# Substitutions in a minibinder against human Stonin-2

Target, human Stonin-2 (STON2): EEEITVDVRDEFSGIVSKGDNQILQHHVLTRIHILSFLSGLAECRLGLNDILVKGNEIVLRQDIMPTTTTKWIKLHECRFHGCVDEDVFHNSRVILFNPLDACRFELMRFRTVFAEKTLPFTLRTATSVNGAEVEVQSWLRMSTGFSANRDPLTQVPCENVMIRYPVPSEWVKNFRRESVLGEKSLKAKVNRGASFGSTSVSGSEPVMRVTLGTAKYEHAFNSIVWRINRLPDKNSASGHPHCFFCHLELGSDREVPSRFANHVNVEFSMPTTSASKASVRSISVEDKTDVRKWVNYSAHYSYQVALGSIW

Starting binder, 81 residues: KTKTVELKVEGMDGLSKEAFRDAMKILEALSKLPGVESVRIFIEDGTVYVIYDPSKTSPEEIIKAIEEAGFKAELVSVEEK

This is the structural model for those sequences.
Amino acid sequence: EEEITVDVRDEFSGIVSKGDNQILQHHVLTRIHILSFLSGLAECRLGLNDILVKGNEIVLRQDIMPTTTTKWIKLHECRFHGCVDEDVFHNSRVILFNPLDACRFELMRFRTVFAEKTLPFTLRTATSVNGAEVEVQSWLRMSTGFSANRDPLTQVPCENVMIRYPVPSEWVKNFRRESVLGEKSLKAKVNRGASFGSTSVSGSEPVMRVTLGTAKYEHAFNSIVWRINRLPDKNSASGHPHCFFCHLELGSDREVPSRFANHVNVEFSMPTTSASKASVRSISVEDKTDVRKWVNYSAHYSYQVALGSIW
Amino acid sequence: KTKTVELKVEGMDGLSKEAFRDAMKILEALSKLPGVESVRIFIEDGTVYVIYDPSKTSPEEIIKAIEEAGFKAELVSVEEK
């Protein structure tokens, strides 16, 4: 059966402010992939919500895709697969191409901007440094419009949320193997992944606590990582914070590091939505009327929350 | 302050490569005409909507531009925004 699938993936990156997570700088990279099963020589036309197209469209009514946004976006630094006729794009902003058959490939990519004023949640972080002791606390709150509402089944979630707190190497030596709290693991909110490697004279192990998800030190990131499978959670009322707490202590005979983390890394995915509101307005297949047409949207976010210089 | 004119272009069949190419020619011709703000062409039947500034152009000038590009166009309606 004849079909074409268009995958639109946004990759948001940036830096946000400490308390209220205002976006200080950012960019979005959008990649569009095609997977098609089309007989014969298939010539396809893809129309995006490109601001330079606004109002200037050549379409078949059958080719109009469901409206996902009223916004028009700027496309910067467009790059195309060799199957795209770039002259047509430069003259009309229509992406004209002959797809590779039965092979998923990247049709194009471009840079654009985040379409909203606020991110799905805010992460407020406070640190307290007192000599060889550090306490880190974070409060995660769903932004207005993203909290639990009347119909959580229609709300687009943030999935696989990862919040990373970089830890200087000097502090890592004091991380200990998680104790036998495994017998109490059904309590769910105590961090169980603290690493072993105790050389601490004080004997104190890091204390980590979360009200949602898990937290442990992950060597791959040189960070304590707070992981949350899905937001909003069933308990994510508007304004309700989800909390992270960590206490780290160096031994008395250790040199205090000259620096501690000046940022926190946040990463998550959102299915079925775009960060830029990039949208496929039309899909045409030359000389065919019975093509099944699918458009999928997804967004991945990776940004830093600035904490400023602690020391 | 803008108006929308609906036109019908003869001989346009959206299932042919010629229809798309013809639509591109019409769009190019109208994009050169001062006062034309947007052009939407439905190639299956030749319906064309043009949003324009009536102080700079008119349906008659729009039709003339299409005819100079080699196509016949008929006025269907004009609406104010």

The site centres on target residues Gly55 to Arg61. Binder strand 2 pairs with this stretch through backbone hydrogen bonds, while binder helix 1 covers the hydrophobic side chain of target Ile58. Binder Arg40 forms a salt bridge with target Glu57, and binder Glu44 and Asp45 do the same with target Arg61.

Binding has not been measured, so all structures and effects described here are computed predictions. Each mutant is built on and compared with the template, meaning the best binder so far.

## Leu15→Pro, Met24→Ile, Ile41→Val, Ile43→Phe

With these substitutions, the modelled interaction gets stronger. In the binder's loops, Pro15 rests against target Leu60, whereas leucine only grazed target Asp287 and Thr289, and Phe43 extends its position's contact from target Leu60 to Ile58 and Val59. On helix 1, Ile24 adds target Ser92, while Val41 preserves the strand pairing. Wider nonpolar coverage may help, although no substitution can be credited alone. This mutant becomes the template.

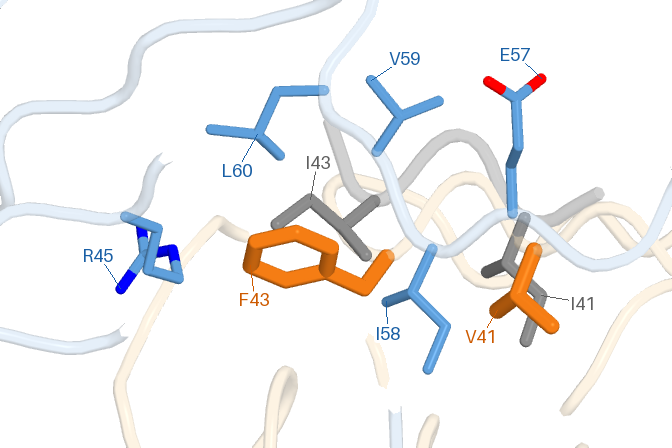
Ile43→Phe and Ile41→Val beside target Glu57 to Leu60, with old side chains gray, new ones orange and target residues blue. In every panel, a dashed line is a polar contact in that particular model; only those that persist from model to model count as bonds in the text.

## Arg21→Val, Arg40→Lys, Phe43→Val

The predicted effect is negative. Val43 keeps the backbone hydrogen bond to target Val59 and still meets Leu60, but loses the ring's packing against target Ile58 and Val59, so valine may be too small here. Lys40 retains the salt bridge to target Glu57, and position 21 has no lasting contact before or after. Either could still contribute to the decline. The template is unchanged.

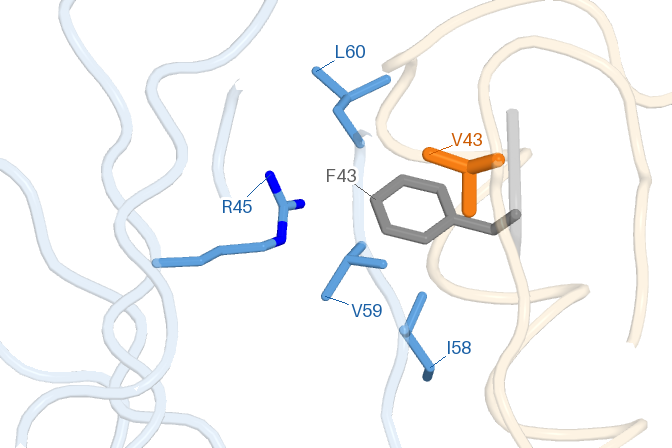
Phe43→Val with target Ile58, Val59 and Leu60.

## Ser16→Thr, Phe20→Trp, Ile24→Met, Phe43→Ile

This combination is favored by the calculation and is carried forward. On helix 1, Trp20 lies against target Arg45 and Ile58 as phenylalanine did, but gives up target Val88 and Val94. Positions 24 and 43 return to their starting residues and narrower contacts, and loop position 16 stays off the target. These contacts do not explain the gain, though the broad indole might cover the arginine better.

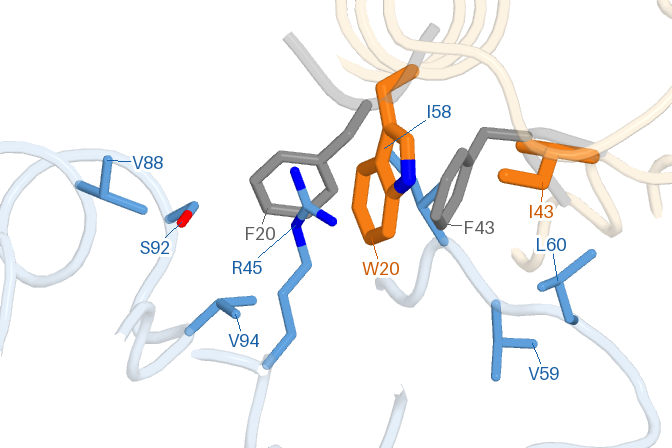
Phe43→Ile and Phe20→Trp with target Arg45, Ile58, Leu60, Val88 and Val94.

## Val41→Tyr, Phe42→Glu

The pair is predicted to be severely damaging, and the template stays. In the template's strand 2, Val41 hydrogen-bonds to the backbone of target Glu57 and Val59 and touches Ile58, while Phe42 lies over target Val59 and Arg61. The mutant cannot be placed reliably on the target. Tyrosine may crowd the paired strands, and glutamate removes an aromatic surface that probably shelters them.

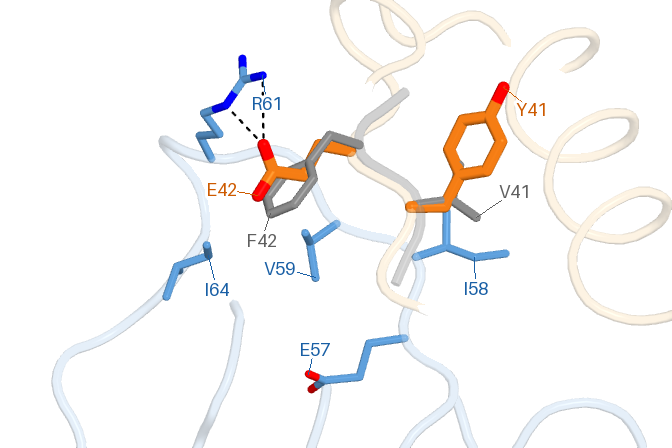
Val41→Tyr and Phe42→Glu with target Glu57, Ile58, Val59 and Arg61.

## Lys17→Gln, Ala23→Trp, Arg40→His, Glu44→Phe

Here the modelled interaction gets far weaker, and the mutant is dropped. Its position on the target is uncertain, so only the old contacts offer clues. The substitutions remove the charges that paired Arg40 with target Glu57 and Glu44 with target Arg61, along with the lysine beside target Glu286. Tryptophan may also be too bulky where Ala23 sat against target Ile58.

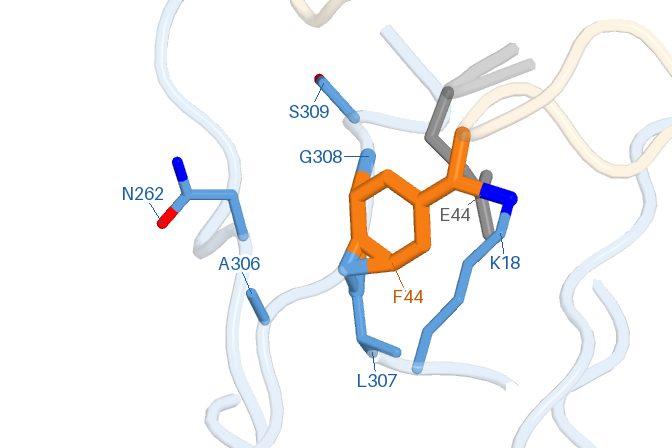
Glu44→Phe, with the old binder overlaid on the new pose, near target Lys18, Asn262 and Ala306 to Ser309.

## Met24→Arg, Lys25→Glu, Leu27→Met, Glu37→Lys

These changes are predicted to be advantageous and enter the template. On helix 1, flexible Met27 keeps leucine's contacts with target Asn56 and Ile58 and also reaches Glu57. Arg24 only brushes target Ile58, where methionine packed, and position 25 makes no stable contact. Position 37 on strand 2 skims target Lys54 and Asn56 with either charge. Met27 is a plausible contributor, but its effect is not isolated.

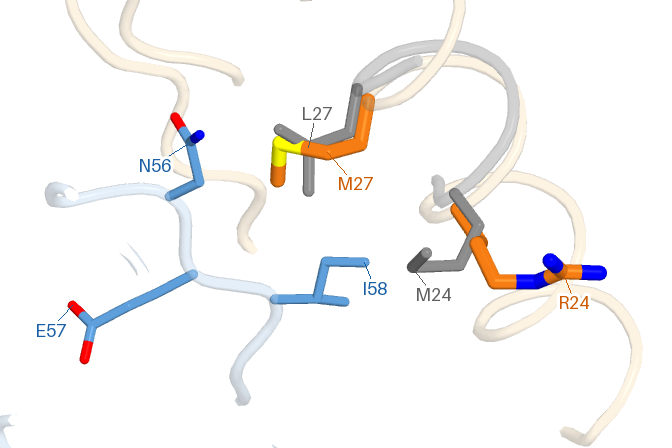
Leu27→Met and Met24→Arg with target Asn56, Glu57 and Ile58.

## Lys17→Arg, Trp20→Tyr, Thr47→Glu

The predicted effect is neutral, so the template is retained. Where Lys17 hardly reached target Glu286, Arg17 forms salt bridges with target Glu43 and Glu286. Tyr20 adds a hydrogen bond to target Ser284, and Pro15 gains target Asp287 and Thr289. On strand 3, Glu47 replaces a hydrogen bond to target Arg61 with a salt bridge. The cost of stripping water from polar groups, or Arg17's closeness to positively charged target Arg45, may offset these additions.

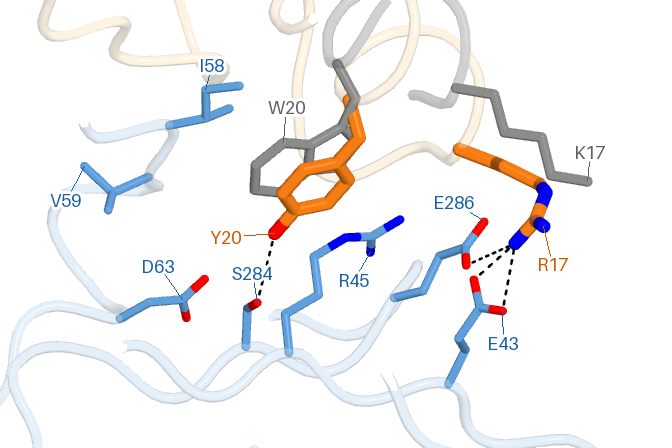
Trp20→Tyr and Lys17→Arg with target Glu43, Arg45, Ser284 and Glu286.

## Pro15→Val, Ser38→Tyr, Arg40→Tyr, Glu44→Ile

The calculation strongly disfavors this mutant, which is discarded. No dependable binding arrangement emerges. Once again, the charged partners of target Glu57 and Arg61 are removed together. Tyrosine may also fit poorly where small Ser38 approached target Gly55, and losing Pro15 may loosen the loop beside target Leu60.

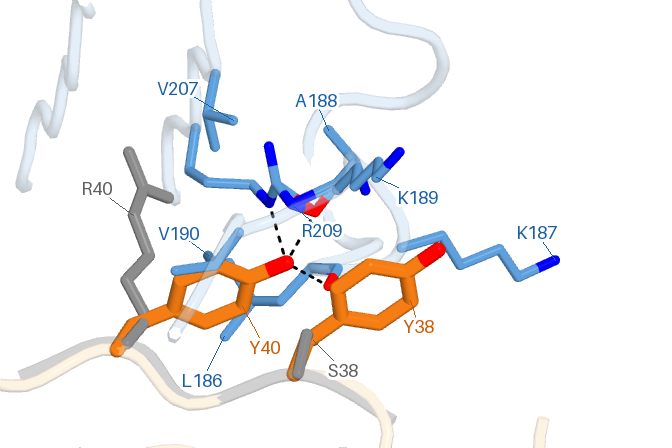
Arg40→Tyr and Ser38→Tyr, with the old binder overlaid on the new pose, near target Leu186 to Val190, Val207 and Arg209.

## Lys17→Arg, Trp20→Tyr, Arg24→Phe, Glu25→Lys, Ser31→Gln

The modelled interaction gets slightly stronger, making this helix 1 mutant the template. Arg17 again pairs with target Glu43 and Glu286, and Tyr20 bonds to target Ser284. Phe24 settles against target Ile58 and Ser92, replacing arginine's glancing contact. Gln31 just reaches target Asn56, and Lys25 has no steady partner. Since Arg17 and Tyr20 brought no net gain alongside Glu47, nonpolar packing at 24 may make the difference, though the other changes could matter too.

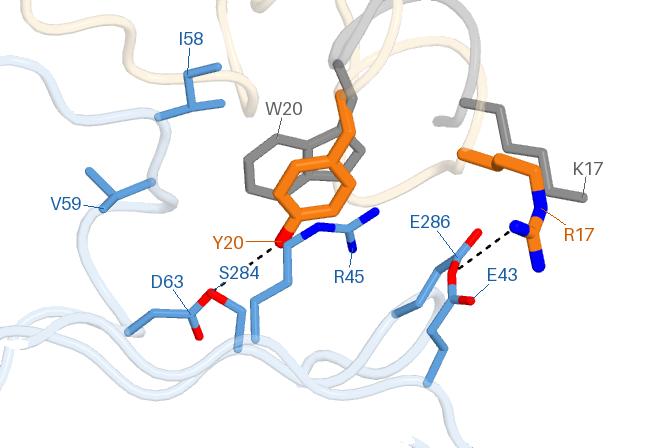
Trp20→Tyr and Lys17→Arg beside target Glu43, Ile58, Ser284 and Glu286.

## Tyr20→Trp, Phe24→Met, Ile51→Phe

This set is predicted to be tolerated, without enough gain to replace the template. Trp20 touches target Ser284 instead of hydrogen-bonding to it. Met24 keeps target Ile58 but loses Ser92, and binder Val41 picks up contact with that isoleucine. Position 51 on strand 3 remains outside the interface. The small gains and losses appear to balance.

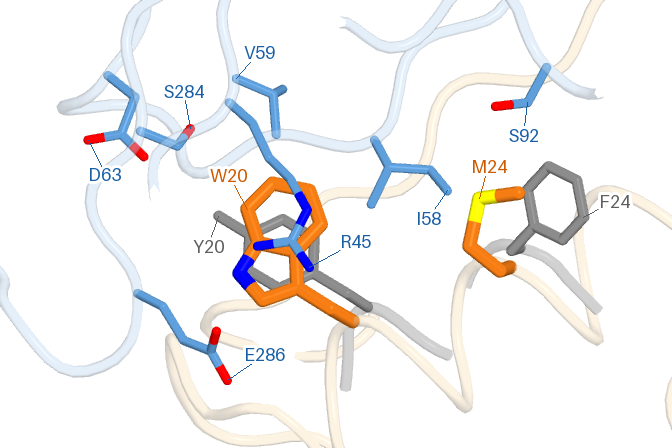
Tyr20→Trp and Phe24→Met with target Arg45, Ile58, Ser92 and Ser284.

## Ile43→Trp

The modelled interaction hardly changes, and Ile43 stays. Tryptophan keeps the backbone bond and spreads from target Leu60 onto Ile58 and Val59, while binder Val39 gains a backbone bond to target Gly55. However, Arg17 loses its salt bridges and Tyr20 its bond to target Ser284, which may cancel the extra packing.

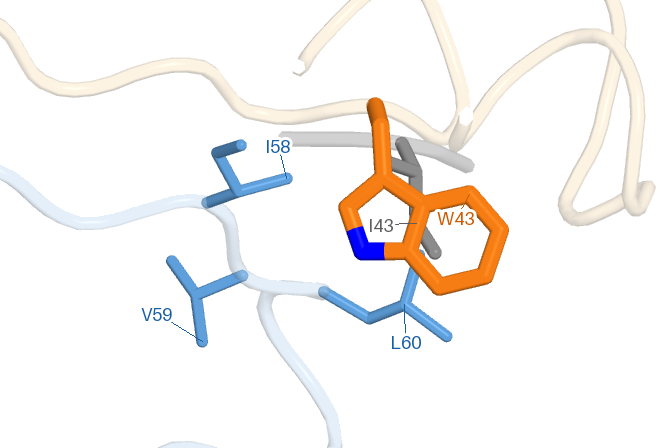
Ile43→Trp with target Ile58, Val59 and Leu60.

## Tyr20→Trp, Arg21→Glu, Phe24→Met

The calculation neither favors nor disfavors this mutant, leaving the template in place. Trp20 again trades the hydrogen bond to target Ser284 for packing, and Met24 covers target Ile58 and Ser92 as phenylalanine did. The charge reversal at 21 probably matters little because neither residue engages the target.

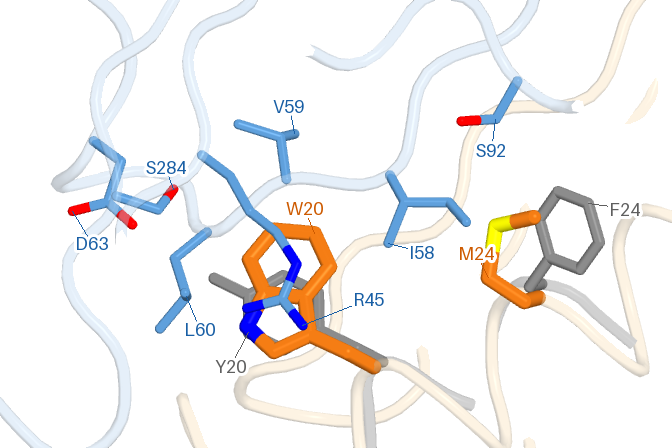
Tyr20→Trp and Phe24→Met beside target Arg45, Ile58, Leu60 and Ser92.

## Tyr20→Trp, Phe24→Met, Tyr49→Trp

The predicted effect is negligible, and nothing is carried forward. Trp20 holds target Arg45 and Ile58 but loses Ser284, Met24 preserves its position's contacts, and residue 49 on strand 3 stays clear of the target. New hydrogen bonds from binder Ser38 and Val39 to target Gly55 may compensate for the lost one.

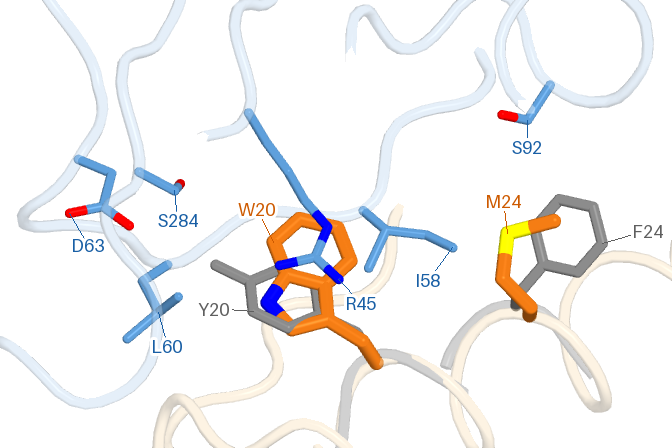
Tyr20→Trp and Phe24→Met near target Arg45, Ile58, Ser92 and Ser284.

## Tyr20→Trp, Phe24→Tyr

These aromatic exchanges are predicted to be tolerated but no better, so the template stands. Tyr24 keeps target Ile58, swaps Ser92 for Val94 and hydrogen-bonds to target Arg45. Trp20 lacks the hydroxyl that bonded to target Ser284, while binder Ser38 and Val39 again bond to target Gly55. This patch seems to accept several combinations of large side chains.

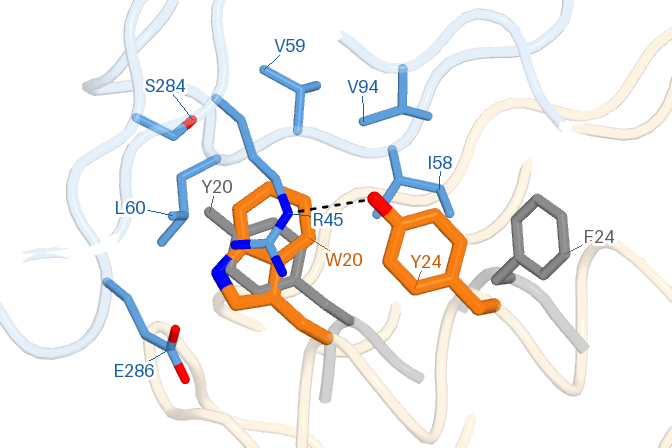
Tyr20→Trp and Phe24→Tyr with target Arg45, Ile58, Val94 and Ser284.

## The resulting design and what Stonin-2 wants

The best design overall is the mutant that introduces Lys17→Arg, Trp20→Tyr, Arg24→Phe, Glu25→Lys and Ser31→Gln. Its interface is confidently predicted, and its modelled interaction is far stronger than the starting binder's. It differs from the start in having Pro15, Thr16, Arg17, Tyr20, Phe24, Met27, Gln31, Lys37 and Val41.

Final binder: KTKTVELKVEGMDGPTREAYRDAFKIMEALQKLPGVKSVRVFIEDGTVYVIYDPSKTSPEEIIKAIEEAGFKAELVSVEEK

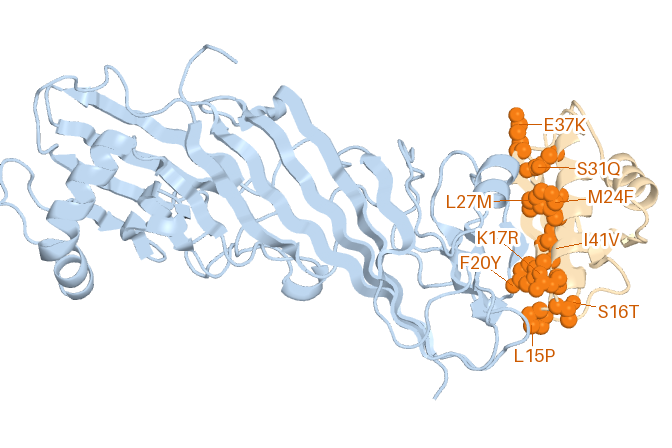
The final complex, with the target pale blue, the binder pale orange and side chains that differ from the start as orange spheres.

The predictions favor a binder whose backbone at 39, 41 and 43 pairs with target Asn56 to Val59, surrounded by nonpolar side chains. That means valine or isoleucine at 41, phenylalanine at 42, and isoleucine or an aromatic residue at 43. Over target Ile58, they favor a helix with an aromatic ring at 20, small alanine at 23, and large, mostly nonpolar residues such as Phe24 and Met27.

Around this core, the favored designs match the target's charges, with Arg40 facing target Glu57 and with Glu44 and Asp45 facing target Arg61. Additional polar contacts from 17 and 20 fit but offer no clear predicted benefit. The changes to avoid are bulky rings at 23, 38 or 41, an acid at 42, and loss of the charges at 40 and 44, although each is seen only in combination with other substitutions.